The target is a galectin from Cyprinoidei, a member of a family of β-galactoside-binding proteins. The binder is a nanobody, modelled against a site formed mainly by β-strands and their adjoining loops.

Target sequence: IHLFPLQPHYTMPYKSIIYGGVQPGKVIIIQGVISPQAKRICFKLRYITGIALEYSLRFDENVVVCNTYDDGTWGKEEQCGCMPFKRGQPLQVTIFCTHQNFEFFSSGEKVNTYSHRYSNLENIDVLDIHGDVQLSFVQP

Starting nanobody: EVQLVESGGGLVQPGRSLTLSCAASGFTSSIDAMGWYRQAPGKQRELVAAIQSRRTFYADSVKGRFTISRDNAKNSIYLQMNSLRPEDTALYYCAALDIEIGKAYWGQGTQVTVSS

Co-folded model of the target and the binder:
């Protein structure tokens, strides 16, 4: 009898290589359970000297914020007026890359978009996840 | 307080070489990446080369001519610049980046001038 492989153990903060970088059509999937006391959960798409996308769930402020860190500075924060994620509940975040945007999905519904500020998409090669979530599945 | 001190700039003829050095001190947090940026008069600052662990990046304009290296014991990085061209003329800045929190530390810069 062949045993199934052990489920990956996700320690926080979690980093994974995005082999080949990002390109239009790229799909990133993250699943887990949000802590009952969650304050912040943050998904970062990084390149060697910056953060092309920081997708921040701020439960303590009840907002979703996106930004970019390039040339040693943060850009202007973009906010969504609704928080589609709830403390203590399952989380499913899909990040889809198009030619113009990152698109964010929760349980199959598009909840945010973010226009590309860092255009060298193929250099975006690290998925970095921080915060108050117990991860169960990550497809970089 | 984090301090970065660049050295090695100067006036050189086209086709010659220079080595830039950047010594870092005063680190109180984890530094993820270090690199060299440059700014020519009237132009935006641009990334030239970066190093993070064993990964390196080079701008297309310098690839094959410049080499970044790091000495972790001395908290220093170096930029070997070969086959220098007039368009490499710029003020070169060392940067140390804490990408986890999105914070950058910059040196004061060292001038490189490439002319006949």
């Amino acid at each position: 009898i062949h045993l199934f492989p052990l489920q990956p153990h996700y320690t926080m903060p979690y980093k994974s290589i995005i082999y080949g970088g990002v390109q239009p059509g790229k799909v990133i999937i993250i699943q887990g359970v949000i802590s009952p006391q969650a304050k912040r959960i943050c998904f970062k798409l990084r390149y060697i000297t910056g953060i092309a996308l920081e997708y921040s769930l701020r439960f303590d402020e009840n907002v979703v914020v996106c930004n970019t860190y390039d040339d040693g500075t943060w850009g202007k924060e973009e906010q969504c007026g609704c928080m589609p994620f709830k403390r203590g509940q399952p989380l499913q975040v899909t990040i889809f890359c198009t030619h113009q945007n990152f698109e964010f999905f929760s349980s199959g519904e598009k909840v945010n978009t973010y226009s590309h500020r860092y255009s060298n998409l193929e250099n975006i090669d690290v998925l970095d996840i921080h915060g108050d979530v117990q991860l169960s599945f990550v497809q970089p | 307080e984090v301090q970065l001190v660049e050295s090695g700039g100067g006036l050189v003829q086209p086709g010659r070489s220079l080595t830039l050095s950047c010594a870092a001190s005063g680190f109180t947090s984890s530094i993820d990446a270090m690199g060299w940026y440059r700014q020519a008069p009237g132009k935006q600052r641009e990334l030239v080369a970066a190093i993070q662990s064993r990964r390196t990046f080079y701008a297309d304009s310098v690839k094959g001519r410049f080499t970044i290296s790091r000495d972790n014991a001395k908290n220093s990085i170096y930029l070997q610049m070969n086959s220098l061209r007039p368009e490499d003329t710029a003020l070169y800045y060392c940067a140390a980046l804490d990408i986890e929190i999105g914070k950058a530390y910059w040196g004061q810069g060292t001038q490189v001038t490439v002319s006949s």

Residues are numbered sequentially along each chain, not by an antibody scheme. On the target, the site comprises a loop bearing Ile48 and Thr49, the aromatic residues Tyr69 and Trp74, the basic residues Lys15, Lys44 and Arg46, and several aspartates. All structures and changes in binding described here come from computation, not experiment. Each design edits the incumbent, the best design so far.

## Design 1

L97F/G102P changes two residues in the binder's CDR3: Leu97, which packs against target Thr49, and Gly102, which makes a backbone hydrogen bond with target Trp74. Predicted affinity is lower, and the start remains the incumbent. No reliable pose emerges, and the effects of the two edits cannot be separated.

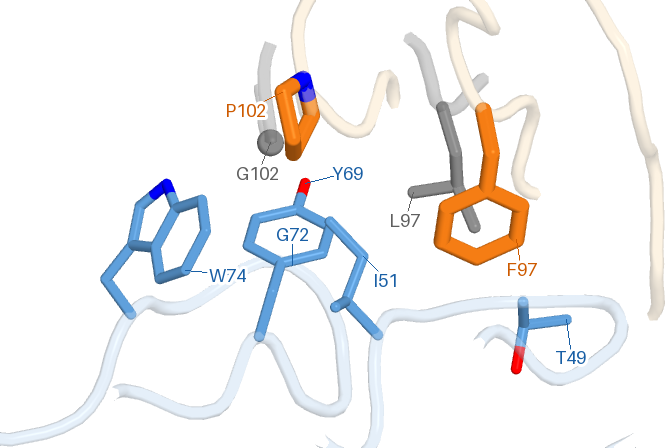
L97F/G102P near target Thr49, Tyr69 and Trp74, with old side chains in gray, new ones in orange and target residues in blue. Dashes in these pictures mark polar contacts in a single prediction; the text goes by what most predictions agree on, which may be fewer bonds.

## Design 2

Q52F replaces Gln52 in CDR2, which rests against target Ile48. Predicted affinity is far lower, so the edit is dropped. The ring may be too bulky here, although the complex is too uncertain to show this.

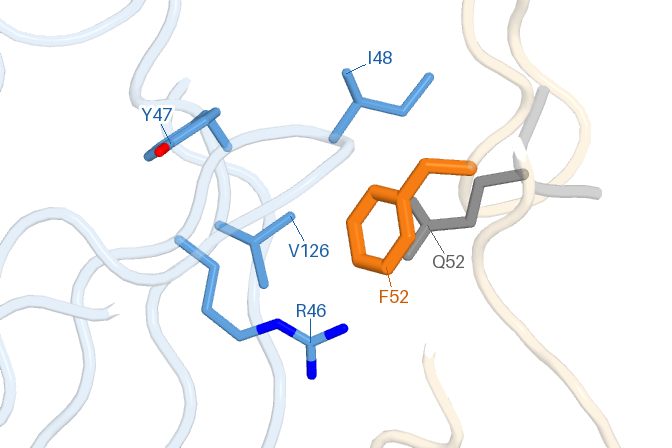
Q52F, overlaid on the incumbent's pose, near target Arg46, Tyr47 and Ile48.

## Design 3

G102L adds a side chain at Gly102, the backbone partner of target Trp74. The variant has far lower predicted affinity and is set aside. It has no dependable pose; leucine may crowd the target or restrict the shape of CDR3.

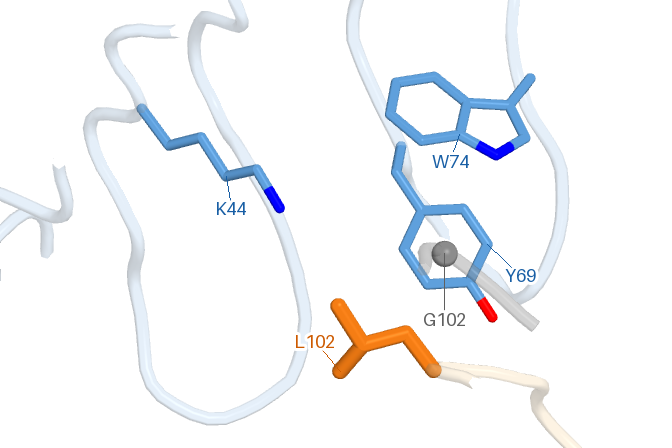
G102L on the incumbent's pose, with target Lys44, Tyr69 and Trp74.

## Design 4

I99L alters Ile99 in CDR3, which contacts target Arg46, Thr49 and Ile51. Predicted affinity is higher, and this design becomes the incumbent. Leu99 packs against target Arg46, Thr49, Gly50 and Tyr69 and makes a backbone hydrogen bond with Lys44. Binder Glu100 loses its salt bridge with target Arg46 but also escapes the like charge of Asp128. Moving the side chain's branch away from the backbone probably lets the loop fit more closely.

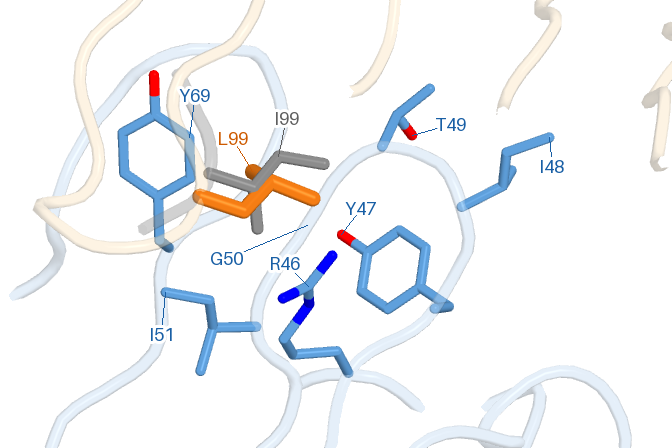
I99L among target Arg46, Thr49, Gly50, Ile51 and Tyr69.

## Design 5

G102L is now made on the Leu99 background, where Gly102 still bonds with target Trp74. Predicted affinity falls below the incumbent's, and glycine stays. Leu102 packs against target Tyr69 and Trp74, with a backbone hydrogen bond to Tyr69, and framework Tyr37 engages target Asp71. However, binder Leu99 and Glu100 lose their backbone bonds with target Lys44, and Glu100 no longer packs against His130. Accommodating leucine appears to displace the preceding part of CDR3.

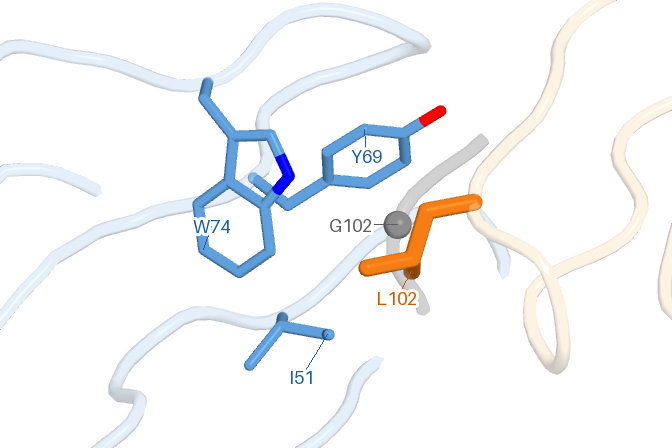
G102L beside target Ile51, Tyr69 and Trp74.

## Design 6

L97S puts a small polar residue where Leu97 meets target Thr49. The result is lower predicted affinity, leaving the incumbent in place. Ser97 only grazes target Thr49 and Tyr69, which suggests a loss of useful nonpolar packing.

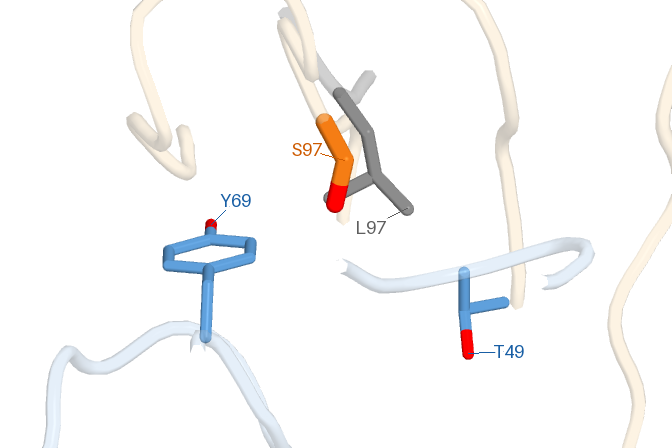
L97S with target Thr49 and Tyr69.

## Design 7

G102F introduces an aromatic ring at the glycine that bonds with target Trp74. Predicted affinity is far lower, and the edit is not kept. The binder cannot be placed with confidence, but the result, like those for leucine, suggests limited room.

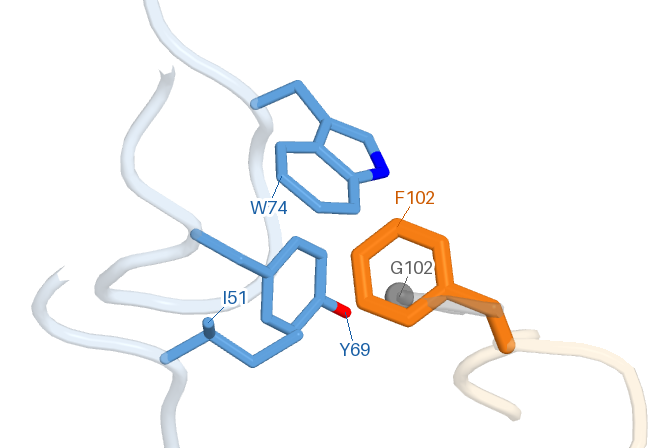
G102F, overlaid on the incumbent's pose, near target Ile51, Tyr69 and Trp74.

## Design 8

K103E reverses the charge of Lys103 in CDR3, which in the incumbent only brushes target Tyr69. Predicted affinity is essentially unchanged, and lysine is retained. Glu103 makes a backbone hydrogen bond with Tyr69, and binder Tyr37 gains contact with target Asp71. Charge at position 103 seems to matter little.

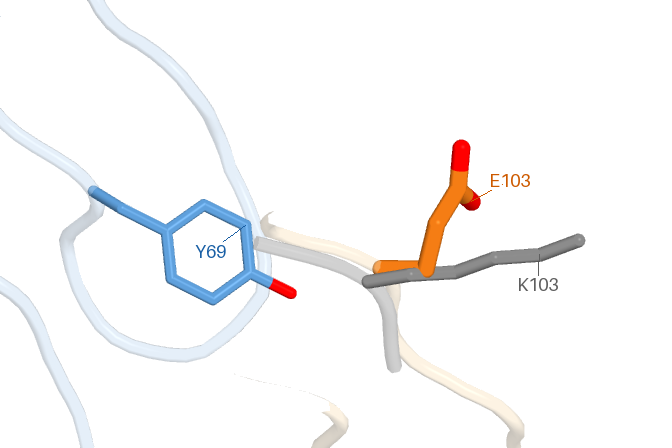
K103E beside target Tyr69.

## Design 9

L97Q exchanges the leucine against target Thr49 for an amide of similar size. This gives far lower predicted affinity, so Leu97 remains. There is no trustworthy pose to inspect, but burying a polar group without hydrogen-bond partners is a plausible cost.

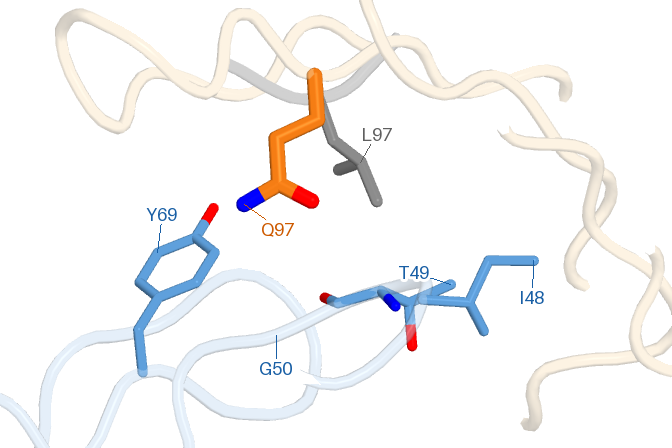
L97Q on the incumbent's pose, with target Ile48, Thr49, Gly50 and Tyr69.

## Design 10

R55L/L99T edits two loops. Arg55 in CDR2 lies against target Ile48 and forms a salt bridge with Asp125, while Leu99 contacts target Lys44, Arg46, Thr49, Gly50 and Tyr69. Predicted affinity is far lower, and neither edit is carried forward. The pose is uncertain; the missing charge, the smaller and more polar residue at 99, or both could be responsible.

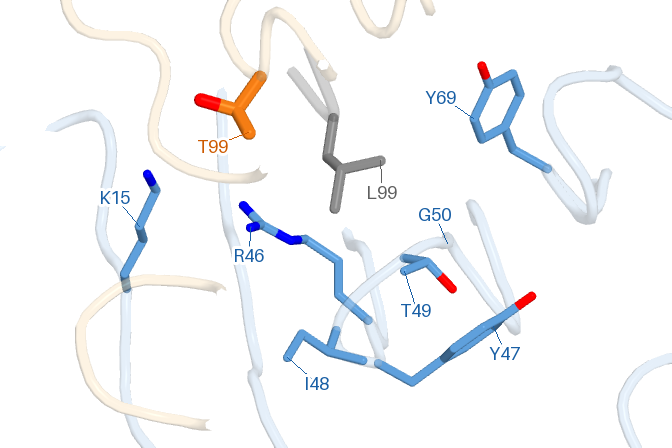
L99T, overlaid on the incumbent's pose, among target Arg46, Thr49, Gly50 and Tyr69.

## Design 11

R55W changes only the arginine that contacts target Ile48 and Asp125. The incumbent stands, as predicted affinity is far lower. No pose is well defined, but tryptophan cannot form the salt bridge, and its rigid ring may fit poorly.

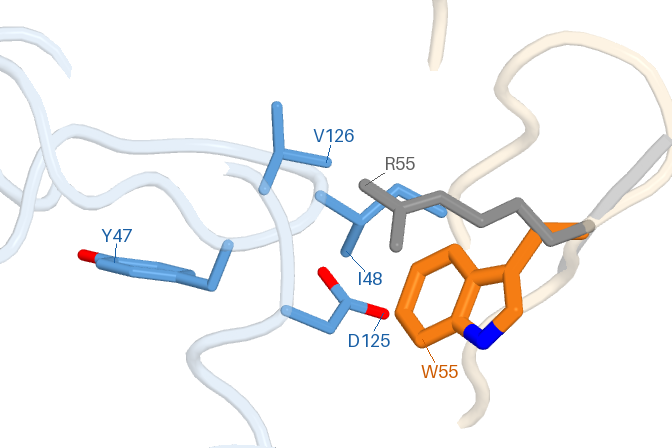
R55W on the incumbent's pose, near target Tyr47, Ile48 and Asp125.

## Design 12

E100D/G102A shortens one CDR3 side chain and adds a methyl group nearby. Glu100 packs against target His130 and has a backbone hydrogen bond with Lys44, while Gly102 bonds with target Trp74. The pair gives higher predicted affinity and becomes the incumbent.

Asp100 keeps both contacts and adds salt bridges with target Lys15 and Arg46 and a hydrogen bond with His130, although it lies near the like-charged Asp128. Ala102 packs against target Tyr69 and Trp74, its backbone bond now going to Tyr69. Alanine seems small enough to reach these rings without costing the Lys44 bonds, as leucine does. Either edit or both may account for the gain.

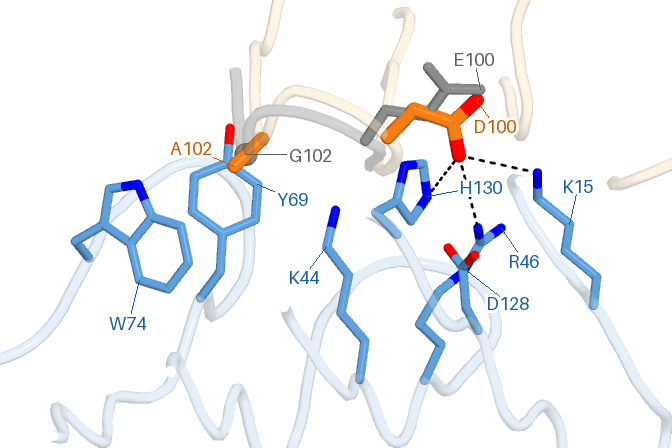
E100D/G102A with target Lys15, Lys44, Arg46, Tyr69, Trp74 and His130.

## Design 13

Q52I/A102Y replaces Gln52, which touches target Ile48, and Ala102, which touches target Tyr69 and Trp74. Predicted affinity is far lower, and both edits are discarded. No reliable complex is obtained. Crowding at 102 would agree with earlier designs, but Ile52 may also contribute.

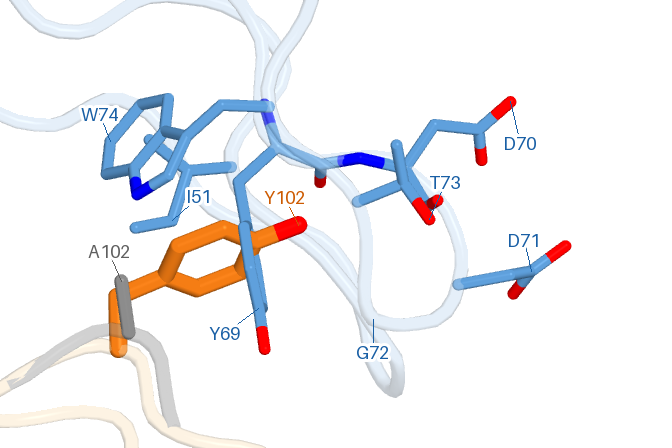
A102Y, overlaid on the incumbent's pose, near target Ile51, Tyr69 and Trp74.

## Design 14

I101E places a charge at Ile101 in CDR3, which has only marginal contact with target Lys44. Predicted affinity stays about level, and the incumbent is kept. Glu101 finds no stable partner on the target, so it probably faces solvent.

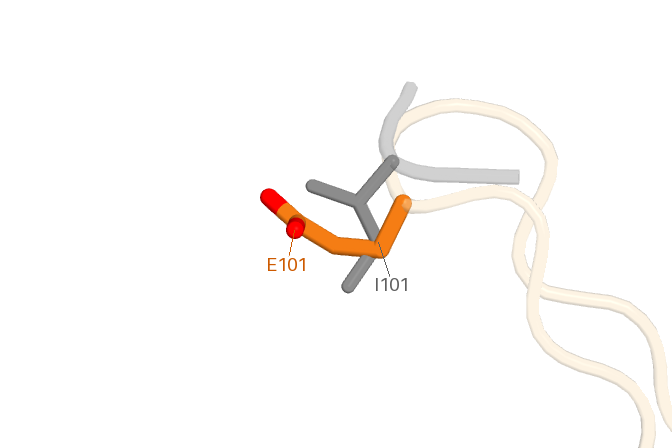
I101E, with no target residue near enough to be drawn.

## Design 15

L97F, this time alone, enlarges the residue against target Thr49. With higher predicted affinity, the design takes over as incumbent. Phe97 keeps the Thr49 contact and also reaches target Asp71, probably filling the space more fully. This points to proline as the liability in design 1, although the backgrounds differ.

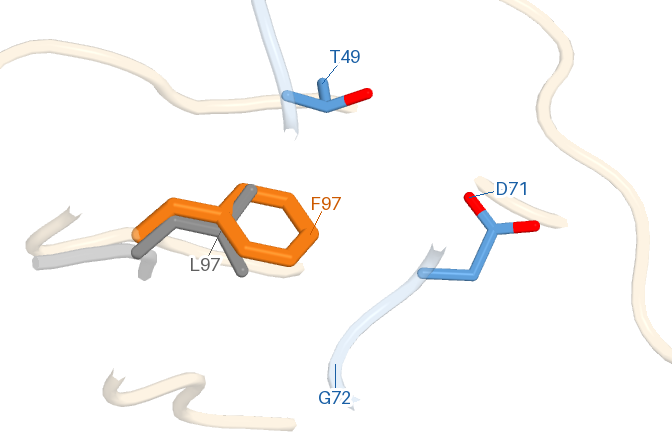
L97F near target Thr49, Asp71 and Gly72.

## Design 16

F97N swaps the ring that contacts target Thr49 and Asp71 for a short amide. Predicted affinity is far lower, and Phe97 is retained. Asn97 only skims target Thr49, Tyr69 and Gly72, and a new contact between binder Ala33 and target Ile48 evidently does not compensate. As with serine and glutamine, lost nonpolar packing is the likely cause.

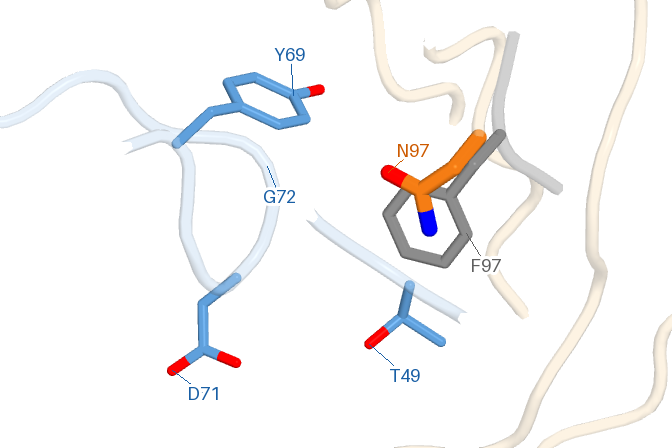
F97N with target Thr49, Tyr69, Asp71 and Gly72.

## Overall result

The best design is design 15, which carries L97F/I99L/E100D/G102A. Its predicted affinity is far higher than that of the start, and its interface is modelled with confidence.

Final nanobody: EVQLVESGGGLVQPGRSLTLSCAASGFTSSIDAMGWYRQAPGKQRELVAAIQSRRTFYADSVKGRFTISRDNAKNSIYLQMNSLRPEDTALYYCAAFDLDIAKAYWGQGTQVTVSS

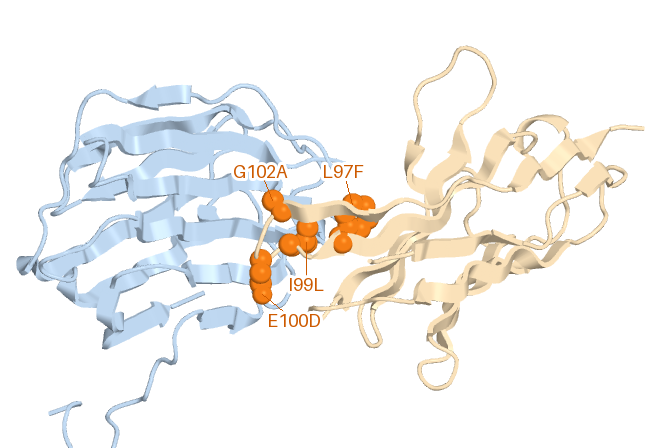
The final complex, with the target in pale blue, the binder in pale orange and the side chains of L97F/I99L/E100D/G102A as orange spheres.

The predictions favor a binder that covers target Ile48 with Ala50, Gln52, Arg55 and Phe57 of CDR2, with the arginine also pairing with target Asp125. Framework Leu47 and Tyr37 meet target Thr49 and Asp71, respectively, although their importance is untested, as is that of Ala50 and Phe57.

In CDR3, they favor a large nonpolar residue at 97, with phenylalanine the best of those tried, and leucine over isoleucine at 99. A short acid at 100, facing target Lys15 and Arg46, is favored in combination with alanine at 102, against target Tyr69 and Trp74. Positions 101 and 103 each accept glutamate with little predicted effect. The predictions argue against polar residues at 97, bulky ones at 102, phenylalanine at 52 and hydrophobic replacements for Arg55.